Side-chain changes in a minibinder against a cytoplasmic protein-related target

The target is annotated only as "cytoplasmic protein-related", and this sequence may be one domain of it: MSDLISSFLNKKNLIAIIGASNNQSKYGYIVLKDLITAGFENLIPINLNEKEILGKKAYQSLRNFHETEKKDIDVVITIVPPKITEKVVKECHEMNVKKIWMQPGSENQTAIDFCKENGIDCIHDLCIMIKRKDFEPNSKKEKEN

Its site is made mostly of loops and helix segments, with hydrophobic patches, exposed backbone and scattered charges. The binder has 65 residues and starts as: MKTIEEDFKDLYLLYQQMMTADGGGYLPASEESIQESKRRILKFYIKESKKIVEKHKRLAKEALQ

Backbone model:
């Protein structure tokens, strides 16, 4: 479990965020901003209508990013309702994405089972904004004292 | 060290933030899927609340030594 989670949180990963938003009151903005502040530099906002979110070039889909940049996405984060996540996991399979993090509220059993059946590593029921702090260089120093 | 009040304030803020997720800008979401998301977010909130309670029960016992 810990090794799996750390593989998602590798800052060299290209990480796509499904549900990213320019609206500062929306969770998709808040998560993206949190990851930027934490030092994640390879973030790819996915949004049909925006060209840029928080200084990051935005793309209309995982396929749009791949065709435009000629790079493979390592991790997908979903911040969308479960029925949309069901479609996203199918896209991940088609695009050979092997890691998906379903934020709380974004998962359902159908999407989880699809990942298991197709060899996609899936994290659910964990908030990345909480969990990433366990894997930061400074976390152990402060906790021990 | 966060007080129990600070822990619950932080969790409630996160819960409010999570409740704003609706698929906007990506795919239209049905009201049913949005409500399913909200029920799962509440389940997450309850789980994290229990962790906060257990944390502070342990700390209170240590403070009484």
């Amino acid at each position: 479990m810990s090794d799996l989670i750390s593989s998602f949180l590798n800052k060299k990963n290209l990480i796509a965020i499904i549900g990213a938003s320019n609206n500062q009151s929306k969770y998709g903005y808040i998560v993206l901003k949190d990851l930027i502040t934490a030092g994640f530099e390879n973030l790819i906002p996915i949004n049909l209508n925006e060209k840029e979110i928080l200084g990051k070039k935005a793309y209309q889909s995982l396929r749009n990013f791949h065709e435009t940049e000629k790079k493979d996405i390592d991790v997908v984060i979903t911040i969308v309702p479960p029925k949309i996540t069901e479609k996203v996991v199918k896209e991940c399979h088609e695009m050979n994405v092997k890691k998906i993090w379903m934020q709380p509220g974004s998962e359902n059993q159908t999407a989880i089972d699809f990942c298991k059946e197709n060899g996609i590593d899936c994290i659910h029921d964990l908030c990345i904004m909480i969990k990433r702090k366990d894997f930061e260089p400074n976390s152990k120093k402060e906790k021990e004292n | 060290m966060k007080t129990i009040e600070e822990d619950f304030k932080d969790l409630y803020l996160l819960y409010q933030q999570m409740m704003t997720a609706d698929g906007g800008g990506y795919l239209p979401a049905s009201e049913e899927s949005i409500q399913e998301s909200k029920r799962r977010i509440l389940k997450f909130y309850i789980k994290e609340s229990k962790k906060i309670v257990e944390k502070h029960k342990r700390l209170a016992k240590e403070a009484l030594q």

The structures here are models, and every verdict on binding is predicted from the modeled interface rather than measured.

The binder's first helix lies by target Lys26 and Tyr27, its connecting loop reaches toward target Leu48 and Ile84, and its second helix runs past target Pro81, Gly105 and Cys127. Each mutant is built on and compared with the working design, meaning the best so far.

I34Q with F44Y is predicted to be strongly deleterious. Binder position 34, in the second helix, hardly engages the target either way. Tyr44 keeps the phenylalanine's contacts and adds a hydrogen bond to the backbone of target Cys127, but binder Met18 loses target Tyr27, Pro104 and Cys127. The new bond may come at the cost of hydrophobic packing nearby.

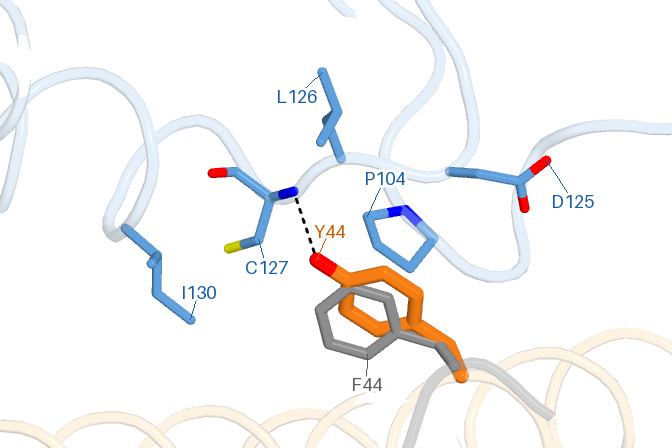
F44Y, with the old side chain in gray, the new one in orange and target Pro104, Asp125, Leu126, Cys127 and Ile130 in blue. Here and below, any dashes link polar atoms that lie close in one sampled model; some don't hold up in repeat predictions, and the text doesn't count them.

F44G with K47N is also predicted to be strongly deleterious. Binder Phe44 normally rests on target Pro104, Asp125 and Cys127, while binder Lys47 hydrogen-bonds to the Asp125 backbone. The mutant cannot be placed reliably, so its contacts are unknown, though glycine removes the ring and tends to destabilize helices.

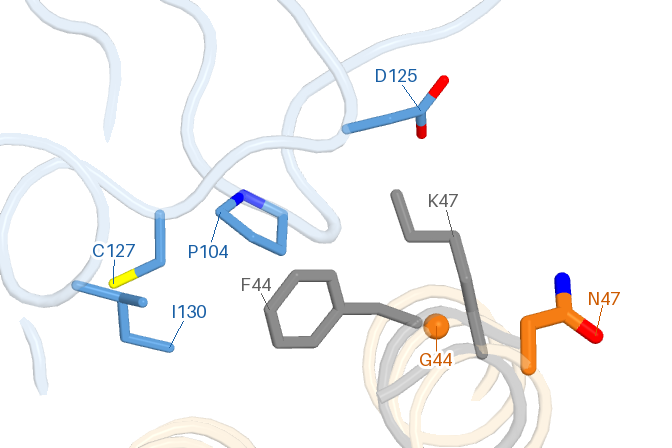
F44G and K47N with target Pro104, Asp125, Cys127 and Ile130.

L13K with S33D is predicted to be beneficial. Binder position 13, in the first helix, makes no lasting contact before or after. In the second helix, Asp33 keeps serine's hydrogen bond to the backbone of target Lys83 and also meets target Pro81 and Pro82, while binder Glu36 slips off Pro82. A short carboxylate plausibly suits exposed backbone beside a lysine, although Lys13 could contribute indirectly. Both changes enter the working design.

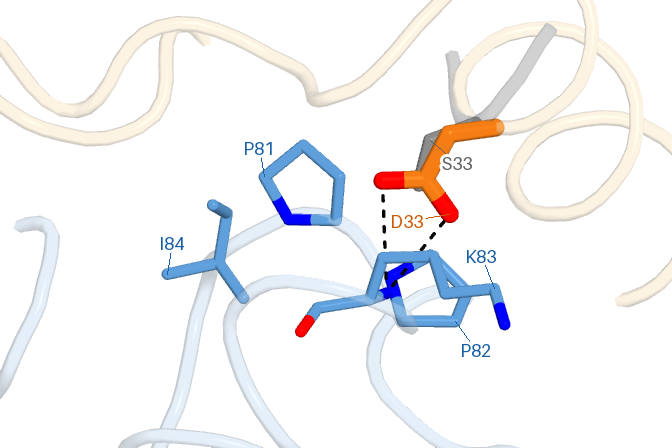
S33D beside target Pro81, Pro82, Lys83 and Ile84.

For M18R with G24T, the prediction is strongly deleterious. Binder Met18 sits against target Tyr27, Pro104 and Cys127, whereas arginine only grazes target Ser25. Binder loop position 24 stays marginal, and binder Thr20 loses its bond to the Tyr27 backbone. A charge probably fits poorly in the methionine's largely nonpolar niche.

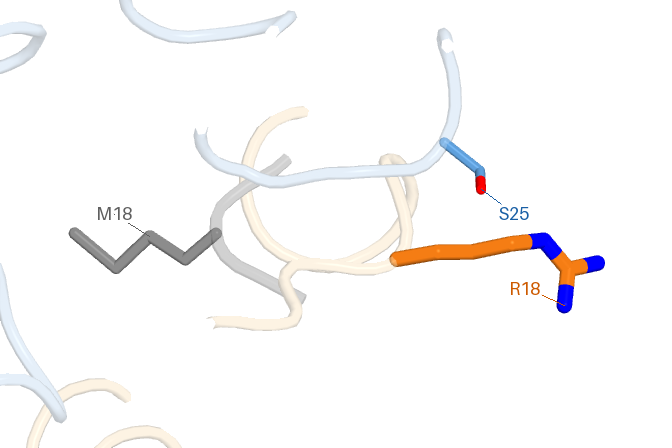
M18R near target Ser25, with the old binder laid onto the new pose.

Together, Q17H and A21I are predicted to be beneficial. Binder His17 keeps glutamine's contact with target Ile30, adds Ser25, and trades packing on target Tyr27 for a hydrogen bond between their backbones. At the start of the binder loop, Ile21 extends alanine's contact with Tyr27 to target Ile79, Val80 and Pro81, apparently filling hydrophobic space that a methyl group leaves open. Both changes are carried forward.

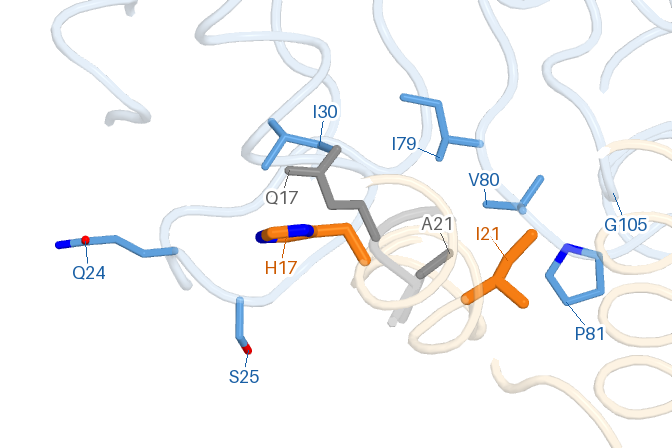
Q17H and A21I among target Ser25, Ile30, Ile79, Val80 and Pro81.

M18V with L27F is predicted to be strongly deleterious. Binder Val18 holds none of methionine's contacts, and neighboring His17 comes away from the target too. In the binder loop, Phe27 touches target Ile84 and Lys87 just as leucine does. Suspicion therefore falls on valine, which is hydrophobic but probably too short.

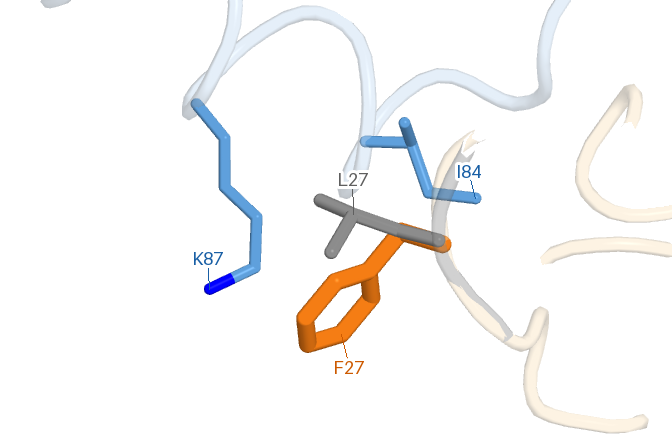
L27F beside target Ile84 and Lys87.

The pair T20N and I21N is predicted to be deleterious. Binder Asn20 stays by target Lys26 and Tyr27 and gains hydrogen bonds to target Ser25. Binder Asn21 retains target Tyr27 and Val80 but gives up Ile79 and Pro81. The added polar bonds seem not to repay putting an amide on a hydrophobic patch.

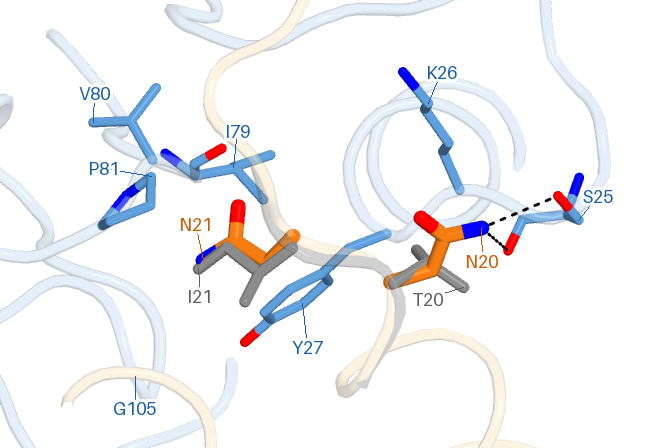
T20N and I21N with target Ser25, Lys26, Tyr27, Ile79, Val80 and Pro81.

G25L with Y26W also has a deleterious predicted effect. Binder Gly25's main-chain hydrogen bond to target Leu48 disappears. Binder Tyr26 nestles among target Ile18, Ile46 and Ile84 and hydrogen-bonds to Glu91, while tryptophan just leans on Leu48. The loop may need glycine's flexibility, tyrosine's size and hydroxyl, or both.

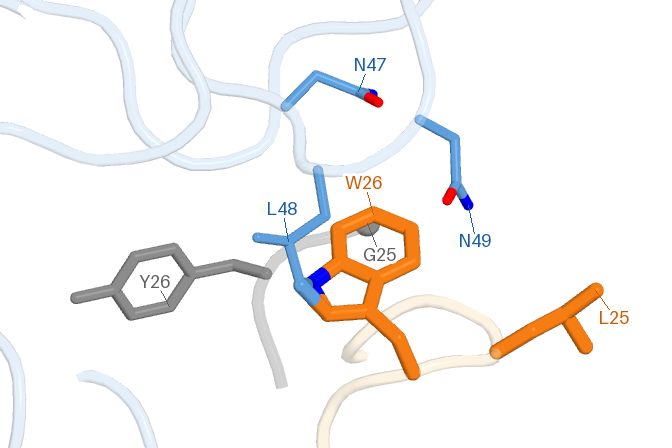
G25L and Y26W near target Asn47, Leu48 and Asn49, with the old binder laid onto the new pose.

D22N with A29K is predicted to be strongly deleterious. In the binder loop, Asp22's salt bridge to target Lys26 becomes an ordinary hydrogen bond, and Lys29 replaces alanine's contact on target Pro81 with a positive charge near target Lys87. Both changes make the loop more positive beside target lysines, a likely electrostatic penalty.

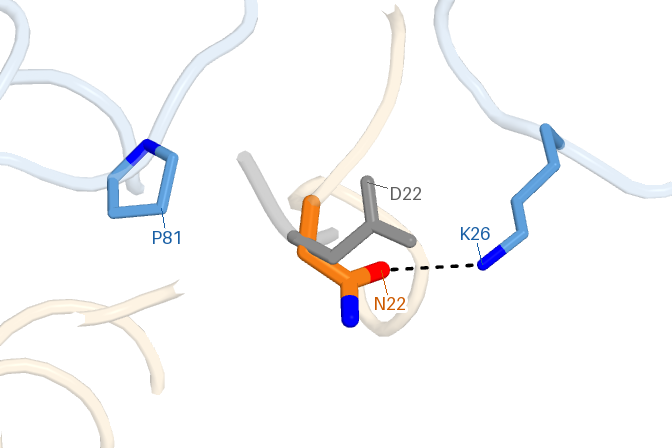
D22N beside target Lys26 and Pro81.

H17Y with P28V is predicted to be neutral, so the working design stays. Binder Tyr17 still covers target Ser25 and Ile30, though without the backbone bond to target Tyr27, and binder loop position 28 only brushes target Ile84 either way. The lost bond may matter little, or be offset by a new one from binder Asp33 to the Ile84 backbone.

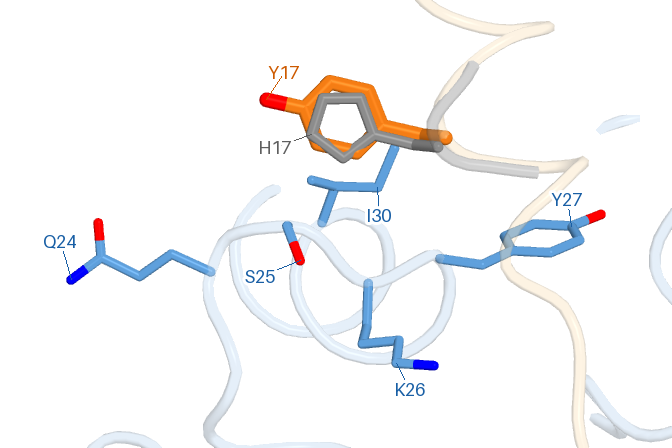
H17Y with target Ser25, Tyr27 and Ile30.

A strongly deleterious result is predicted for D22F with D33E. Binder Phe22 exchanges the salt bridge to target Lys26 for contact with target Pro81, which binder Ile21 loses. Binder Glu33 still touches target Lys83 but no longer bonds to its backbone or meets Pro81 and Pro82. Because glutamate preserves the charge, those losses suggest that length matters at 33.

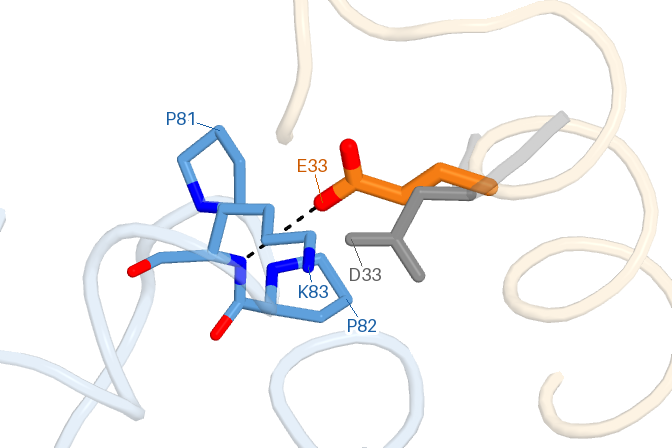
D33E beside target Pro81, Pro82 and Lys83, with the old binder laid onto the new pose.

A29V with I41V is predicted to be deleterious. Binder Val29 adds target Ile84 to its Pro81 contact, but binder Asp33 loses target Pro82. In the second helix, the shorter Val41 only skims target Gly105, where isoleucine makes firm contact. Crowding at 29 or a gap at 41 could each be responsible.

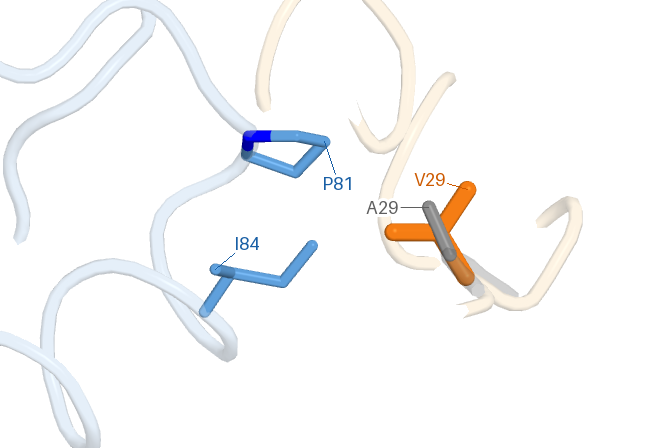
A29V beside target Pro81 and Ile84.

For M18F with L27A, the predicted effect is neutral, and neither change is kept. Binder Phe18 holds methionine's contacts and also reaches target Ile30 and Met129, so a large nonpolar ring appears to fit. Binder Ala27 keeps target Ile84 but loses Lys87. A gain and a loss may cancel, or both may be minor.

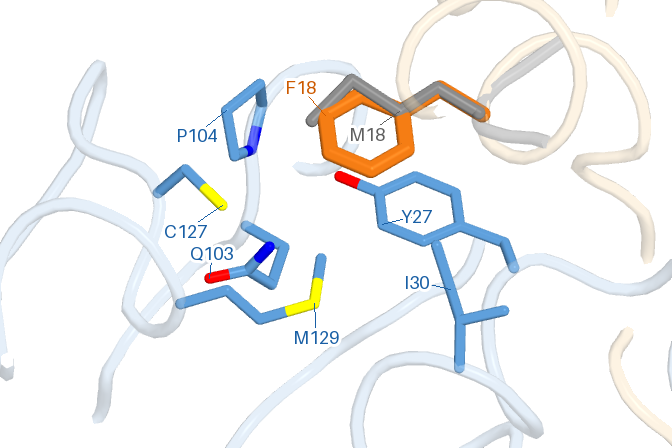
M18F among target Tyr27, Ile30, Pro104, Cys127 and Met129.

L27F with F44E is predicted to be strongly deleterious. Binder Phe27 again preserves leucine's contacts. Binder Glu44 keeps target Pro104 but loses Cys127, and binder His17 shifts off target Ser25 and Ile30. The likelier culprit is the carboxylate replacing a ring on a mostly nonpolar surface.

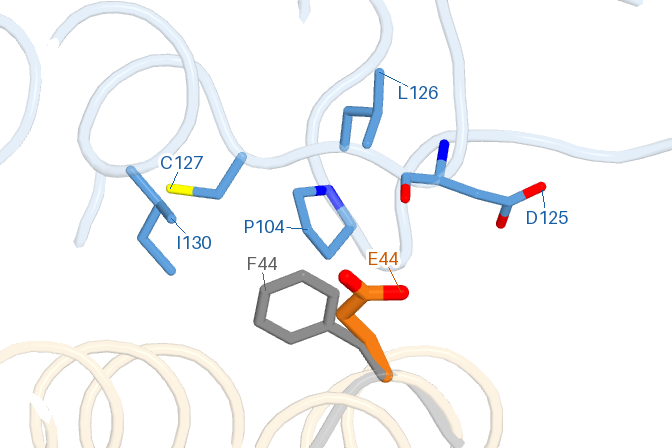
F44E with target Pro104, Asp125, Cys127 and Ile130.

Combining H17E and A29F is predicted to be deleterious. Binder Glu17 retains only target Ile30 from histidine's contacts. Binder Phe29 leaves target Pro81, as does binder Ile21, and binder Asp33 loses its bond to target Lys83. Bulk at 29 may disturb this whole corner, though the new charge at 17 could share the blame.

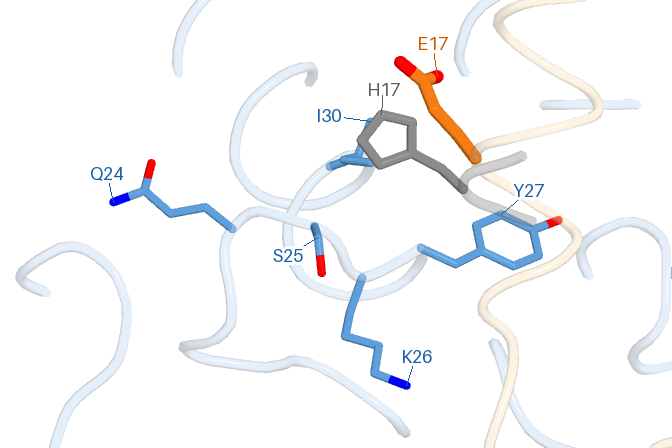
H17E with target Ser25, Tyr27 and Ile30.

F8L with H17Q is predicted to be neutral and is not adopted. Binder position 8 stays out of the interface. Binder Gln17, the starting residue, keeps target Ile30 but loses Ser25 and the backbone bond to Tyr27. Since this reversal has little apparent cost, A21I probably supplies most of the earlier predicted gain.

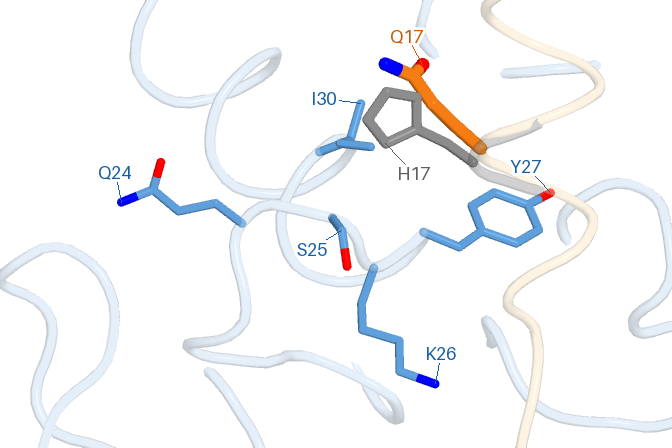
H17Q with target Ser25, Tyr27 and Ile30.

Neutral is also the prediction for L27D with E36T, leaving the working design unchanged. Binder Asp27 stays on target Ile84 and turns leucine's contact with target Lys87 into a salt bridge, while binder Thr36 settles onto target Pro82, which glutamate hardly reaches. Binder Arg40 loses its salt bridge to target Glu107, perhaps offsetting those gains.

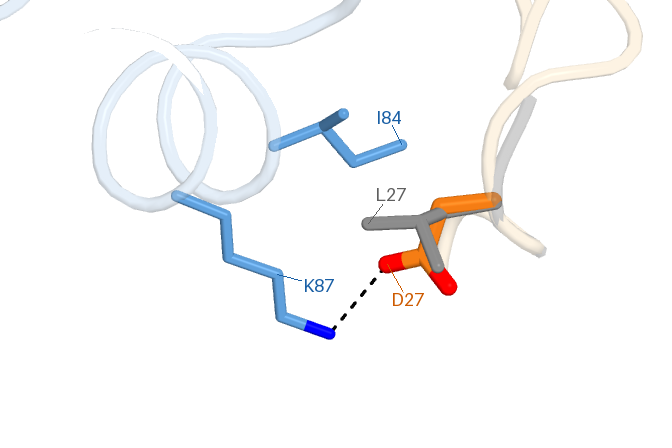
L27D beside target Ile84 and Lys87.

M18E with D22I is predicted to be strongly deleterious. Binder Glu18 hydrogen-bonds to target Tyr27 but abandons Pro104 and Cys127, and binder Ile22 cannot form the salt bridge to target Lys26. The chemistry looks mismatched at both positions, with a charge facing a nonpolar patch and a hydrocarbon facing a lysine.

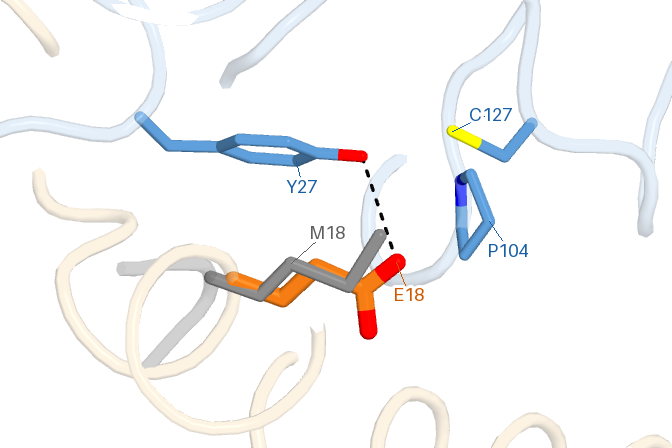
M18E with target Tyr27, Pro104 and Cys127.

E36R with S37H is likewise predicted to be strongly deleterious. Binder position 36 remains peripheral but now puts a positive charge near target Lys83. Binder His37 touches target Gly105 without serine's hydrogen bond to its backbone, and binder Asp22 loses its salt bridge. Histidine may be too large for this close approach, though the arginine could also contribute.

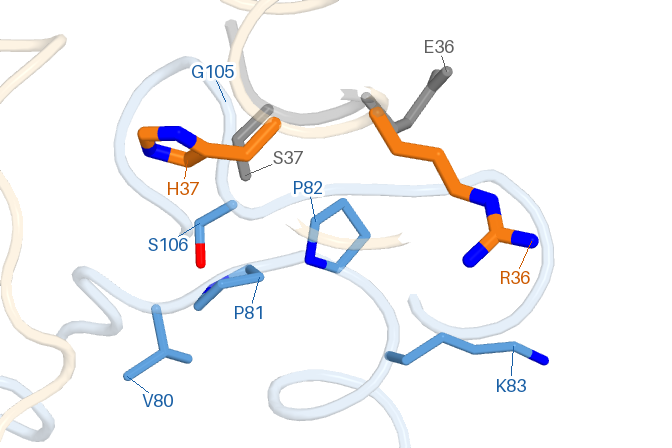
E36R and S37H near target Pro81, Pro82, Lys83 and Gly105.

The best design overall carries L13K, Q17H, A21I and S33D. Its interface is modeled with confidence, and it is predicted to bind far better than the start: MKTIEEDFKDLYKLYQHMMTIDGGGYLPASEEDIQESKRRILKFYIKESKKIVEKHKRLAKEALQ

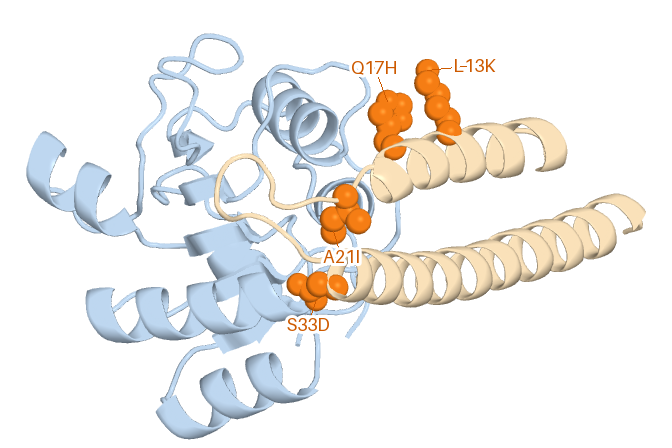
The final complex, with the target in pale blue, the binder in pale orange and side chains that differ from the start as orange spheres.

Because the changes come in pairs, preferences at single positions are inferences. The predictions favor a hydrophobic center: methionine or phenylalanine at binder position 18 and phenylalanine at 44 against target Pro104 and Cys127, with isoleucine at 21 against target Tyr27, Ile79, Val80 and Pro81. Around it they favor short acidic side chains, with binder Asp22 pairing with target Lys26 and binder Asp33 bonding to the backbone of target Lys83.

They also favor keeping binder Gly25 and Tyr26 in the loop, a small Ala29 against target Pro81, and binder Ser37 and Ile41 over target Gly105. Binder positions 17 and 27 look more forgiving, accepting histidine, tyrosine or glutamine at 17 and leucine, alanine or aspartate at 27. The predictions argue against charged or short residues at 18, replacing the phenylalanine at 44 even with tyrosine, a polar residue at 21, removing the charge at 22, and extra bulk at 25, 26, 29 or 37 or beyond aspartate at 33.